Nanobody substitutions against a BadM/Rrf2 family regulator

The target is a BadM/Rrf2 family transcriptional regulator from Sphingomonadales.

Target sequence: MRLSNLTDYAVVVLRQVVHHGAGAKCLTTLTMAEKTGLPLPTVQKLMGRLAAAHLLTSLRGMGGGFTLARPAEEITLADVVEAIEGPIAMSSCDNKESLCKFSAECGMRPRWPEVNRTVKNALESISLKSLAGAS

Starting nanobody (VHH), numbered sequentially along the chain: EVQLAESGGGLVEPGGSLRLSCAASGRISDDYGMGWGRQAPGKQRELVATISTYGRTHYVDSVKGRFTISRDNAKNTVYLQMNSLKPEDTAVYYCNAGFLDSSGNIEDSWGQGTQVTVSS

A model of the two together, with the target as the first chain:
Amino acid sequence: MRLSNLTDYAVVVLRQVVHHGAGAKCLTTLTMAEKTGLPLPTVQKLMGRLAAAHLLTSLRGMGGGFTLARPAEEITLADVVEAIEGPIAMSSCDNKESLCKFSAECGMRPRWPEVNRTVKNALESISLKSLAGAS
Amino acid sequence: EVQLAESGGGLVEPGGSLRLSCAASGRISDDYGMGWGRQAPGKQRELVATISTYGRTHYVDSVKGRFTISRDNAKNTVYLQMNSLKPEDTAVYYCNAGFLDSSGNIEDSWGQGTQVTVSS
């Protein structure tokens, strides 16, 4: 599995949301672009993926403001990776919608679900709170 | 823009089951999350179950193991199977859709709600 630059940027964005916390100013897509130095179109793409995964939600009465949809300790790196990259799979052989390109003699087919579960569990163990708390 | 139509609420005894459904229509992006929130009398509305386009789910602790969220992307419909219902589950249940609108703002749309009452 290879994570894209968007996943790295999503972590950066979400860390900024956590650090903003209960600040007096609301976070918007524009202020996030200013804080992160990312291009506004990139921030908008990230925000769309994060909203569709229910990791971000709008603030009422704040004109484009947003916040975390649930507490940072309930958001995991697996949530972020799947929001940006889609379902976690280390090999196409584990994808139910694609046939393994190698023959039925491929010895790894029975092992890919176990490998993917182990990787997913590792990502699930890392909270957004711990990612944002690191100095 | 997005229209959400809930159904399936009602009165049920403790330990009973209900299945809620919600159809989404109107202007929906290809990538949108769906979910269910609830608002009990005198309390703030809370999301209790969410599901991504890819089927990743999240539940609050109070409903884990009892509620199951699922979606049918071909019908733009989300379902909430509620089992082992408790009086504490009594609330108005609202369908939710989350996505980025064309103006670059996060949209958090809610339906009209359907009453679920758990009482003997």
């Amino acid at each position: 599995m290879r994570l894209s630059n968007l996943t790295d940027y999503a972590v950066v964005v979400l860390r900024q949301v956590v650090h903003h916390g209960a600040g007096a100013k609301c976070l918007t897509t524009l202020t996030m672009a200013e804080k992160t130095g990312l291009p506004l179109p990139t921030v908008q793409k990230l925000m769309g993926r994060l909203a569709a995964a229910h990791l971000l939600t709008s603030l009422r009465g704040m004109g484009g403001g947003f916040t975390l949809a649930r507490p940072a300790e309930e958001i995991t790196l697996a949530d972020v990776v799947e929001a940006i990259e889609g379902p976690i799979a280390m090999s196409s052989c584990d994808n139910k919608e694609s046939l393994c390109k190698f023959s039925a003699e491929c010895g790894m087919r029975p092992r890919w679900p176990e490998v993917n579960r182990t990787v997913k569990n590792a990502l699930e163990s890392i909270s957004l709170k711990s990612l944002a708390g690191a100095s | 823009e997005v229209q959400l139509a809930e159904s399936g609420g009602g009165l049920v005894e403790p330990g009973g089951s209900l299945r809620l459904s919600c159809a989404a229509s109107g202007r929906i992006s290809d990538d949108y999350g769906m979910g269910w929130g609830r608002q009990a009398p005198g309390k703030q509305r809370e999301l209790v179950a969410t599901i991504s386009t890819y089927g990743r789910t999240h539940y609050v602790d109070s409903v884990k193991g009892r509620f199951t969220i699922s979606r049918d992307n071909a019908k733009n419909t989300v379902y909430l199977q509620m089992n082992s219902l408790k009086p504490e589950d009594t609330a108005v249940y609202y369908c939710n859709a989350g996505f980025l609108d064309s103006s670059g703002n996060i949209e958090d749309s809610w339906g009209q709600g359907t009453q679920v009452t758990v009482s003997s």

All structures and effects on binding are computed rather than measured, and may be mistaken.

Variant 1. The starting nanobody is the first working design, and it receives Tyr54→Asp in CDR2 and Gly98→Ile in CDR3. Tyr54 rests against target Gly86 and Pro87, while Gly98 only grazes target Ala51, Ala52 and His54. The pair is disfavored by the calculation and is dropped. Asp54 keeps only the Pro87 contact, Ile98 meets target Ala51, His54 and Thr57, and binder Leu47 gains contact with His54. However, the backbone hydrogen bond between binder Gly33 and target Ala52 is lost, as is the packing of binder Arg56 against target Ala78 and Asp79. Isoleucine may be too bulky here, or the tyrosine ring may help position CDR2; the effects cannot be separated.

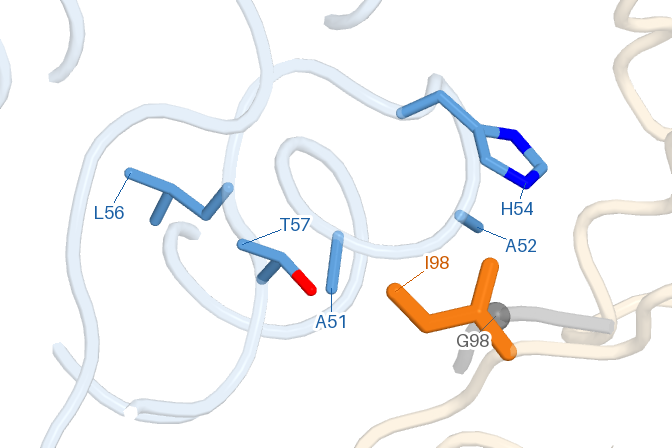
Gly98→Ile, with the old residue in gray, the new side chain in orange, and target Ala51, Ala52, His54, Leu56 and Thr57 in blue. Only one of the repeated predictions is pictured each time, with dashes for its possible hydrogen bonds; a bond that most other predictions lack is treated as absent in the text.

Variant 2. Ser52→Asn lengthens a CDR2 residue that makes only marginal contact with target Ala52. The calculation favors it, and Asn52 enters the working design. The new side chain sits against target Ala53. Asparagine probably reaches a part of this helix that serine is too short to cover, while keeping the position polar.

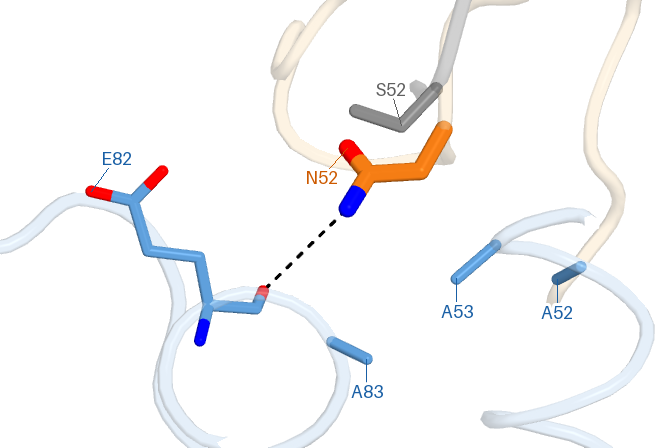
Ser52→Asn near target Ala52, Ala53, Glu82 and Ala83.

Variant 3. In CDR3, Leu100→Asp replaces a side chain that lies along a target helix at Gln44, Met47 and Gly48. This variant is strongly disfavored, so leucine stays. No reliable placement of the nanobody emerges, leaving no new contacts to interpret. Methionine and glycine offer a largely nonpolar surface that suits leucine, and a carboxylate there would probably lose its surrounding water without finding a positive partner.

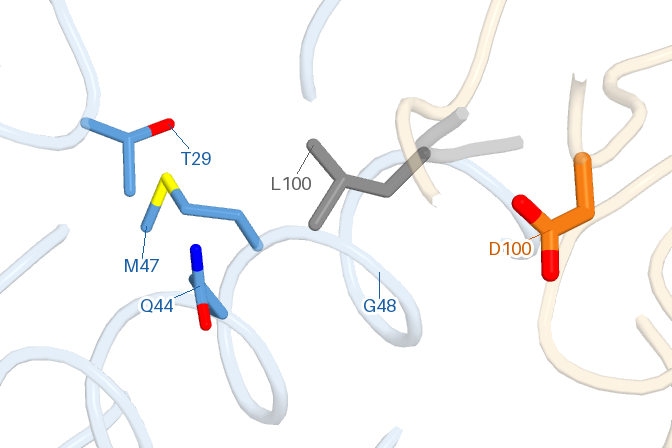
Leu100→Asp laid onto the earlier design's pose, with target Thr29, Gln44, Met47 and Gly48.

Variant 4. Gly104→Arg and Asp108→Asn are made together in CDR3. The backbone of Gly104 forms a hydrogen bond with target Thr29, and Asp108 forms one with target Thr57. The combination is favored, and both substitutions are carried forward. Arg104 retains the backbone bond and lays its side chain across target Thr29, Leu40 and Gln44. Asn108 retains the Thr57 bond and also bonds to the backbone of target Ser58. Arginine forms no salt bridge and seems to offer reach, while the asparagine amide can donate hydrogen bonds that a carboxylate cannot. Either or both could account for the gain.

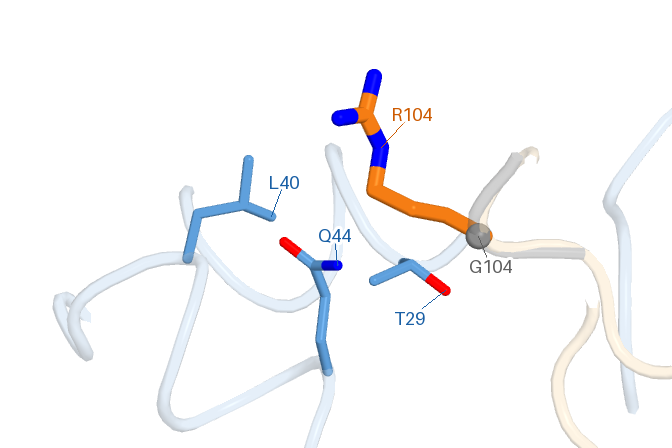
Gly104→Arg beside target Thr29, Leu40 and Gln44.

Variant 5. Tyr32→Glu exchanges an aromatic ring for an acid in CDR1, where the tyrosine just brushes target Ala52. The calculation disfavors this heavily, and the working design is unchanged. The model gives no dependable binding arrangement. So faint an original contact does not explain the size of the effect. The ring may support the nanobody's own loops, or a negative charge may be poorly tolerated next to binder Asp30 and Asp31.

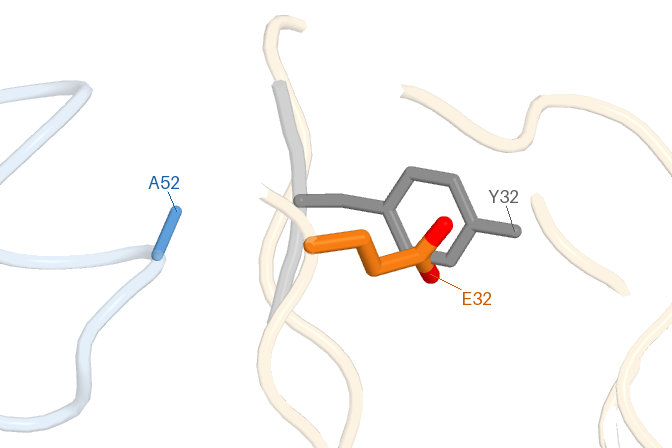
Tyr32→Glu with target Ala52.

Variant 6. Ile106→Ser puts a small polar residue at a CDR3 position nestled among target Met47, Ala51, Leu56, Thr57, Ser58 and Phe66. It is disfavored and is not kept. The nanobody shifts on the target, leaving Ser106 against target Gly48. Binder Asn52 and Tyr54 now engage target Glu82, and binder Arg56 leans on target Glu124. In exchange, Asn52 leaves target Ala53, Arg56 leaves target Ala78, and a salt bridge that the working design makes between binder Asp31 and target Arg49 breaks. Isoleucine likely anchors the loop in a hydrophobic patch between helix and strands, which serine cannot fill.

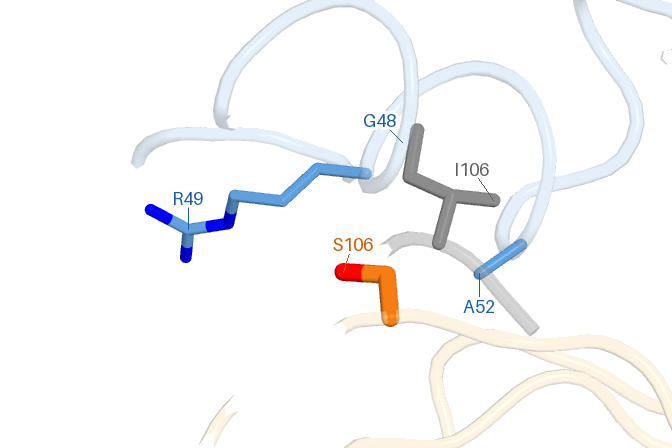
Ile106→Ser, with the old binder laid onto the new pose near target Gly48, Arg49 and Ala52.

Variant 7. This variant combines Tyr32→Ser with Arg104→Ser. Tyr32 is in slight contact with target Ala52, and Arg104 covers target Thr29, Leu40 and Gln44 while bonding to Thr29 through its backbone. The calculation disfavors the pair, and neither is adopted. Ser32 still skims Ala52. Ser104 keeps the Thr29 and Gln44 contacts and makes a hydrogen bond to Gln44, but falls short of Leu40. The bridge from binder Asp31 to target Arg49 also disappears. The cost could come from reduced packing at binder position 104, from a CDR1 loosened by removal of the ring, or from both.

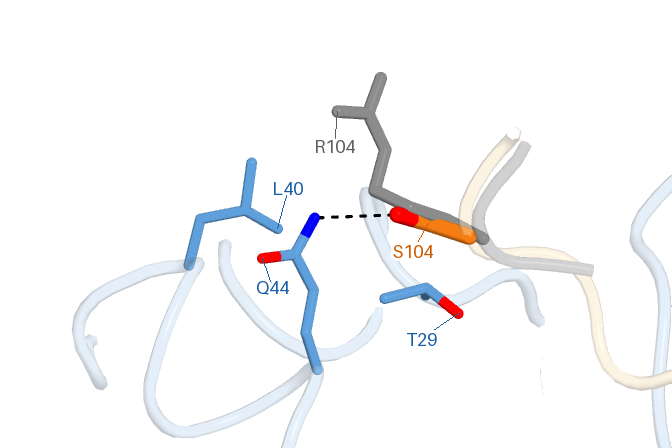
Arg104→Ser beside target Thr29, Leu40 and Gln44.

Variant 8. Tyr32→Asp is made alone, again replacing the ring that lightly meets target Ala52. It is disfavored by a wide margin, and tyrosine remains. As with glutamate, the complex cannot be modelled with confidence. Every variant lacking this ring has fared worse, which fits a role in shaping CDR1. The serine variant does retain a defined interface, suggesting that negative charge adds a penalty of its own.

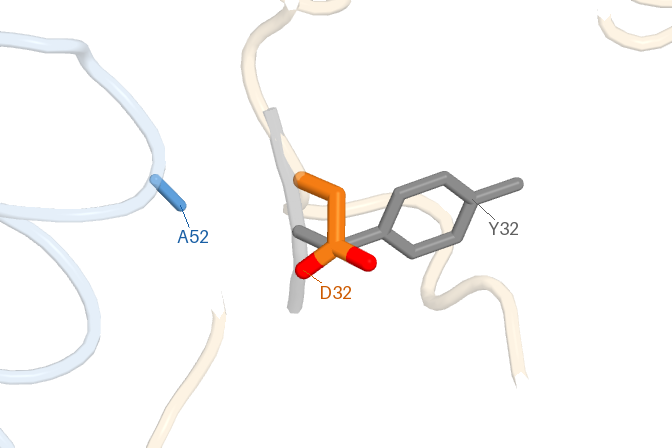
Tyr32→Asp with target Ala52.

Variant 9. The neighboring substitution Asp31→Tyr replaces the CDR1 acid that pairs with target Arg49. The calculation strongly disfavors it, so Asp31 is retained. The nanobody's position on the target becomes uncertain. A neutral tyrosine cannot reproduce the salt bridge, which is a likely cause, although its greater bulk may also be hard to accommodate.

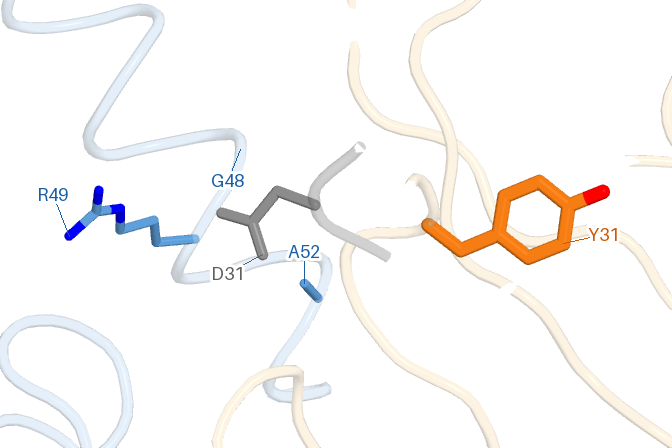
Asp31→Tyr laid onto the earlier design's pose, with target Gly48, Arg49 and Ala52.

Variant 10. Gly98→Ser adds a short side chain where glycine has only glancing contact with target Ala51, Ala52 and His54. This substitution is favored and joins the working design. Ser98 makes a hydrogen bond to the backbone of target Ala51 and fits against His54, and the bond between binder Gly33 and target Ala52 survives. A small hydroxyl-bearing residue appears to use the available space without displacing its neighbors. That would fit crowding by isoleucine in variant 1, though the accompanying substitution there limits the comparison.

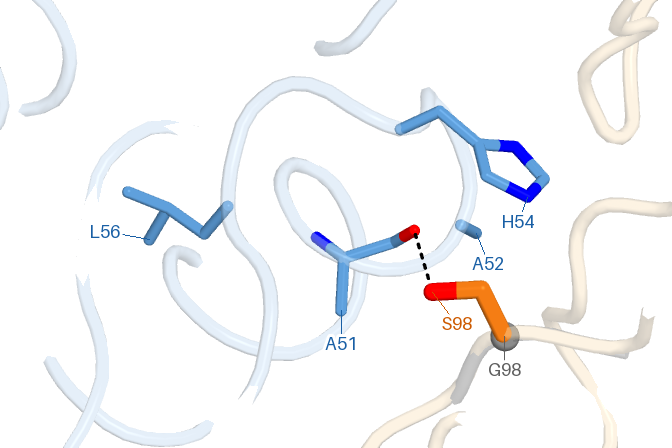
Gly98→Ser among target Ala51, Ala52, His54 and Leu56.

Variant 11. Met34→Leu swaps one hydrophobic residue for another in CDR1, at a site with minimal contact to target His54. The calculation is essentially indifferent, and the working design keeps methionine. Leu34 is just as peripheral to His54, and binder Leu47 in the framework loses its own contact with that histidine. Leucine probably fills much the same space as methionine, and the Leu47 contact seems to count for little.

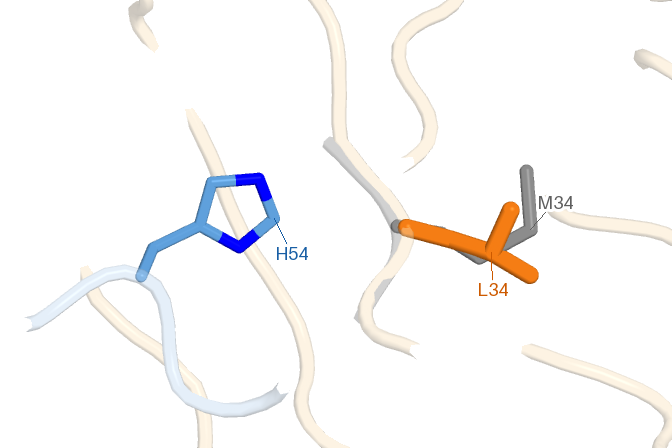
Met34→Leu near target His54.

Variant 12. Met34→Leu is now paired with Ser102→Glu in CDR3. Met34 scarcely reaches target His54, and Ser102 has no consistent partner on the target. The result is about neutral, and neither substitution is carried forward. Leu34 remains at the fringe of His54, while Glu102 finds no lasting contact. The added charge presumably stays in water, where it costs and contributes little.

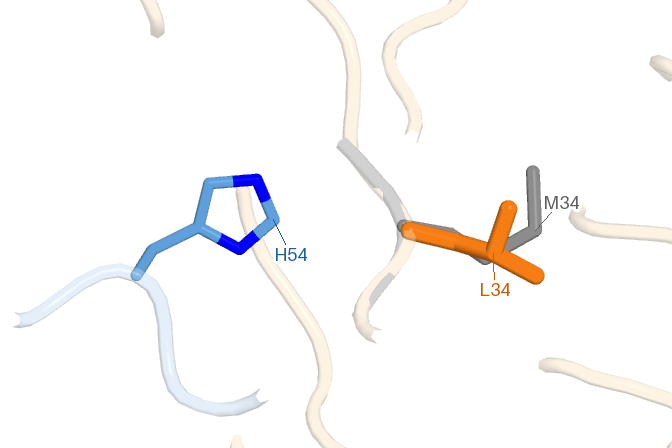
Met34→Leu in the paired variant, with target His54.

Variant 13. Ser102→Glu is made on its own, at the same CDR3 site that lacks a regular target contact. The calculation shows no real preference, so serine stays. Glu102 again does not engage the target, and binder Asn105 loses contact with target Gly64 at no evident cost. Compared with binder positions 32 and 100, this suggests that the effect of an added acid depends on its surroundings more than on the nanobody's net charge.

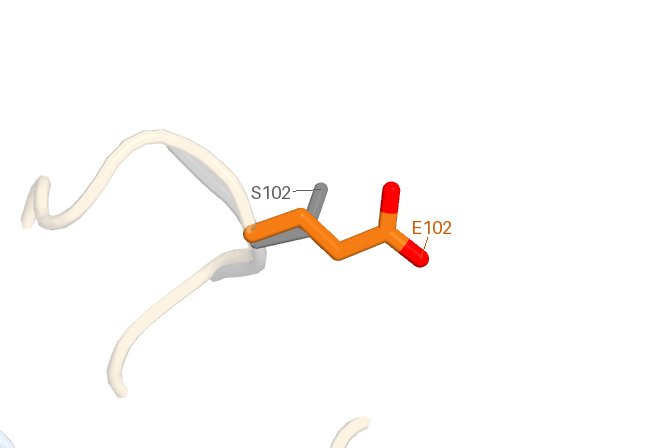
Ser102→Glu, with no target residue close enough to be drawn.

Variant 14. Phe99→Met replaces a CDR3 ring that only skims target Ala51 with a flexible hydrophobic chain. The variant is strongly disfavored and is set aside. Met99 makes the same faint contact, but binder Asp31 loses its salt bridge to target Arg49, and binder Ile106 no longer reaches target Met47. These losses elsewhere suggest that phenylalanine braces CDR1 and CDR3, a job for which hydrophobicity alone may not be enough.

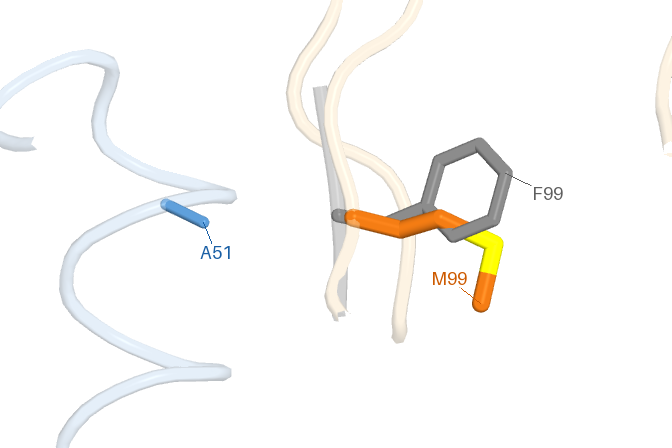
Phe99→Met near target Ala51.

Variant 15. Arg56→Tyr changes a CDR2 residue that lies against target Ala78, Asp79 and Glu82. The arginine forms salt bridges with target Asp79, Glu82 and Glu124, and also sits near the like charge of target Lys120. The calculation disfavors the substitution heavily, and arginine is kept. No trustworthy model of the complex results. Tyrosine cannot balance the acidic cluster, and that loss probably far outweighs any relief from repulsion by Lys120.

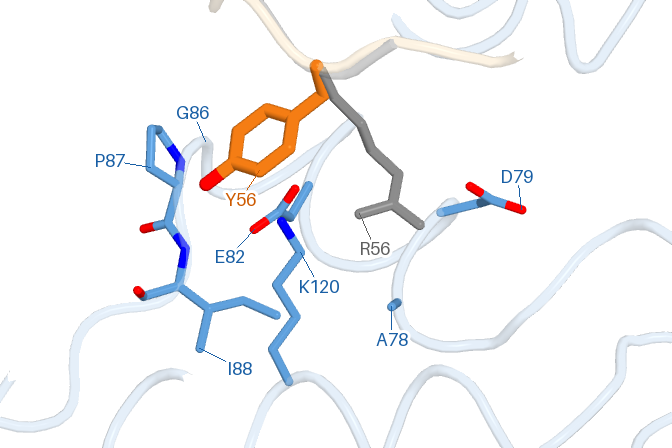
Arg56→Tyr laid onto the earlier design's pose, with target residues including Ala78, Asp79, Glu82 and Lys120.

Variant 16. His58→Ala trims a CDR2 side chain that both rests against target Arg70 and forms a hydrogen bond with it. This is strongly disfavored, leaving histidine in place. Ala58 has no persistent contact with the target. The likely reason is direct, since a methyl group supplies neither the ring's flat surface nor its hydrogen-bonding nitrogens.

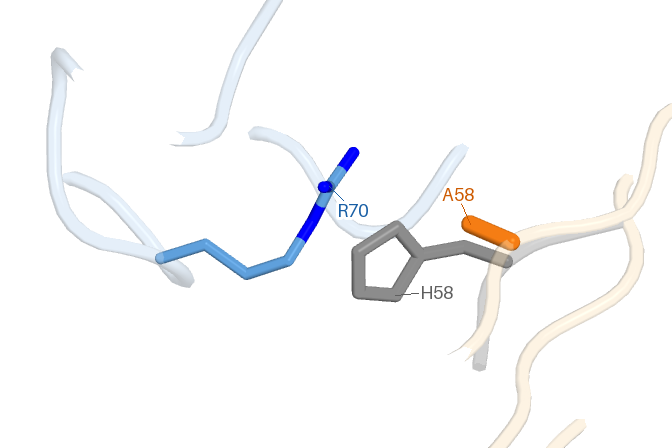
His58→Ala with target Arg70.

The best design overall is the working design reached in variant 10, carrying Ser52→Asn, Gly98→Ser, Gly104→Arg and Asp108→Asn. The calculation strongly favors it over the starting nanobody, and its interface is predicted with confidence.

Final sequence: EVQLAESGGGLVEPGGSLRLSCAASGRISDDYGMGWGRQAPGKQRELVATINTYGRTHYVDSVKGRFTISRDNAKNTVYLQMNSLKPEDTAVYYCNASFLDSSRNIENSWGQGTQVTVSS

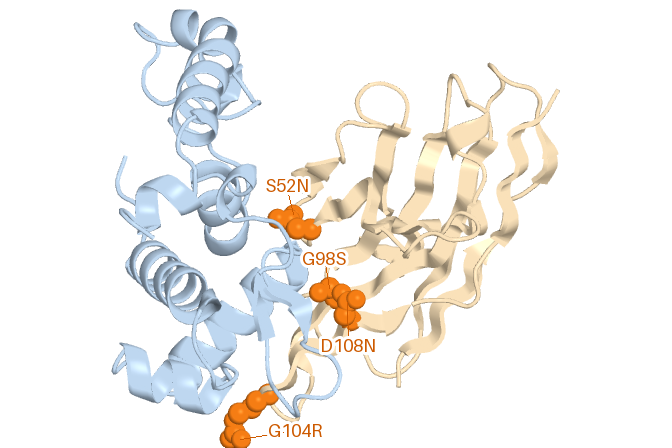
The whole final complex, with the target in pale blue, the binder in pale orange, and the side chains that differ from the start as orange spheres.

Against this target, the predictions favor a binder that matches the charged sites and covers the nonpolar surface. Binder position 56 calls for a long positive side chain, arginine, facing target Asp79, Glu82 and Glu124. Position 31 calls for an acid opposite target Arg49, and position 58 for a hydrogen-bonding ring, histidine, against target Arg70. In CDR3, the calculation prefers sizable hydrophobic residues: Leu100 on the target helix at Met47 and Gly48, and Ile106 in the patch around target Leu56 and Phe66.

Around target Ala51 to His54, the predictions favor modest polar side chains on the binder, Asn52 and Ser98, each supported by a single substitution, with the backbone bond from binder Gly33 left intact. Binder Arg104 and Asn108 are favored as a pair. Arg104 still covers target Thr29, Leu40 and Gln44 in the final model, whereas Asn108 is no longer among the steady contacts, but neither is tested alone.

The predictions argue against acids at binder positions 32 and 100, against shrinking Ile106 or His58, and against removing the charges of Asp31 or Arg56. They also favor keeping the rings of binder Tyr32 and Phe99, which hardly contact the target but may hold the loops in shape. Asp54 together with Ile98 is best avoided in the binder, while leucine at position 34 and glutamate at position 102 are tolerated with no predicted gain.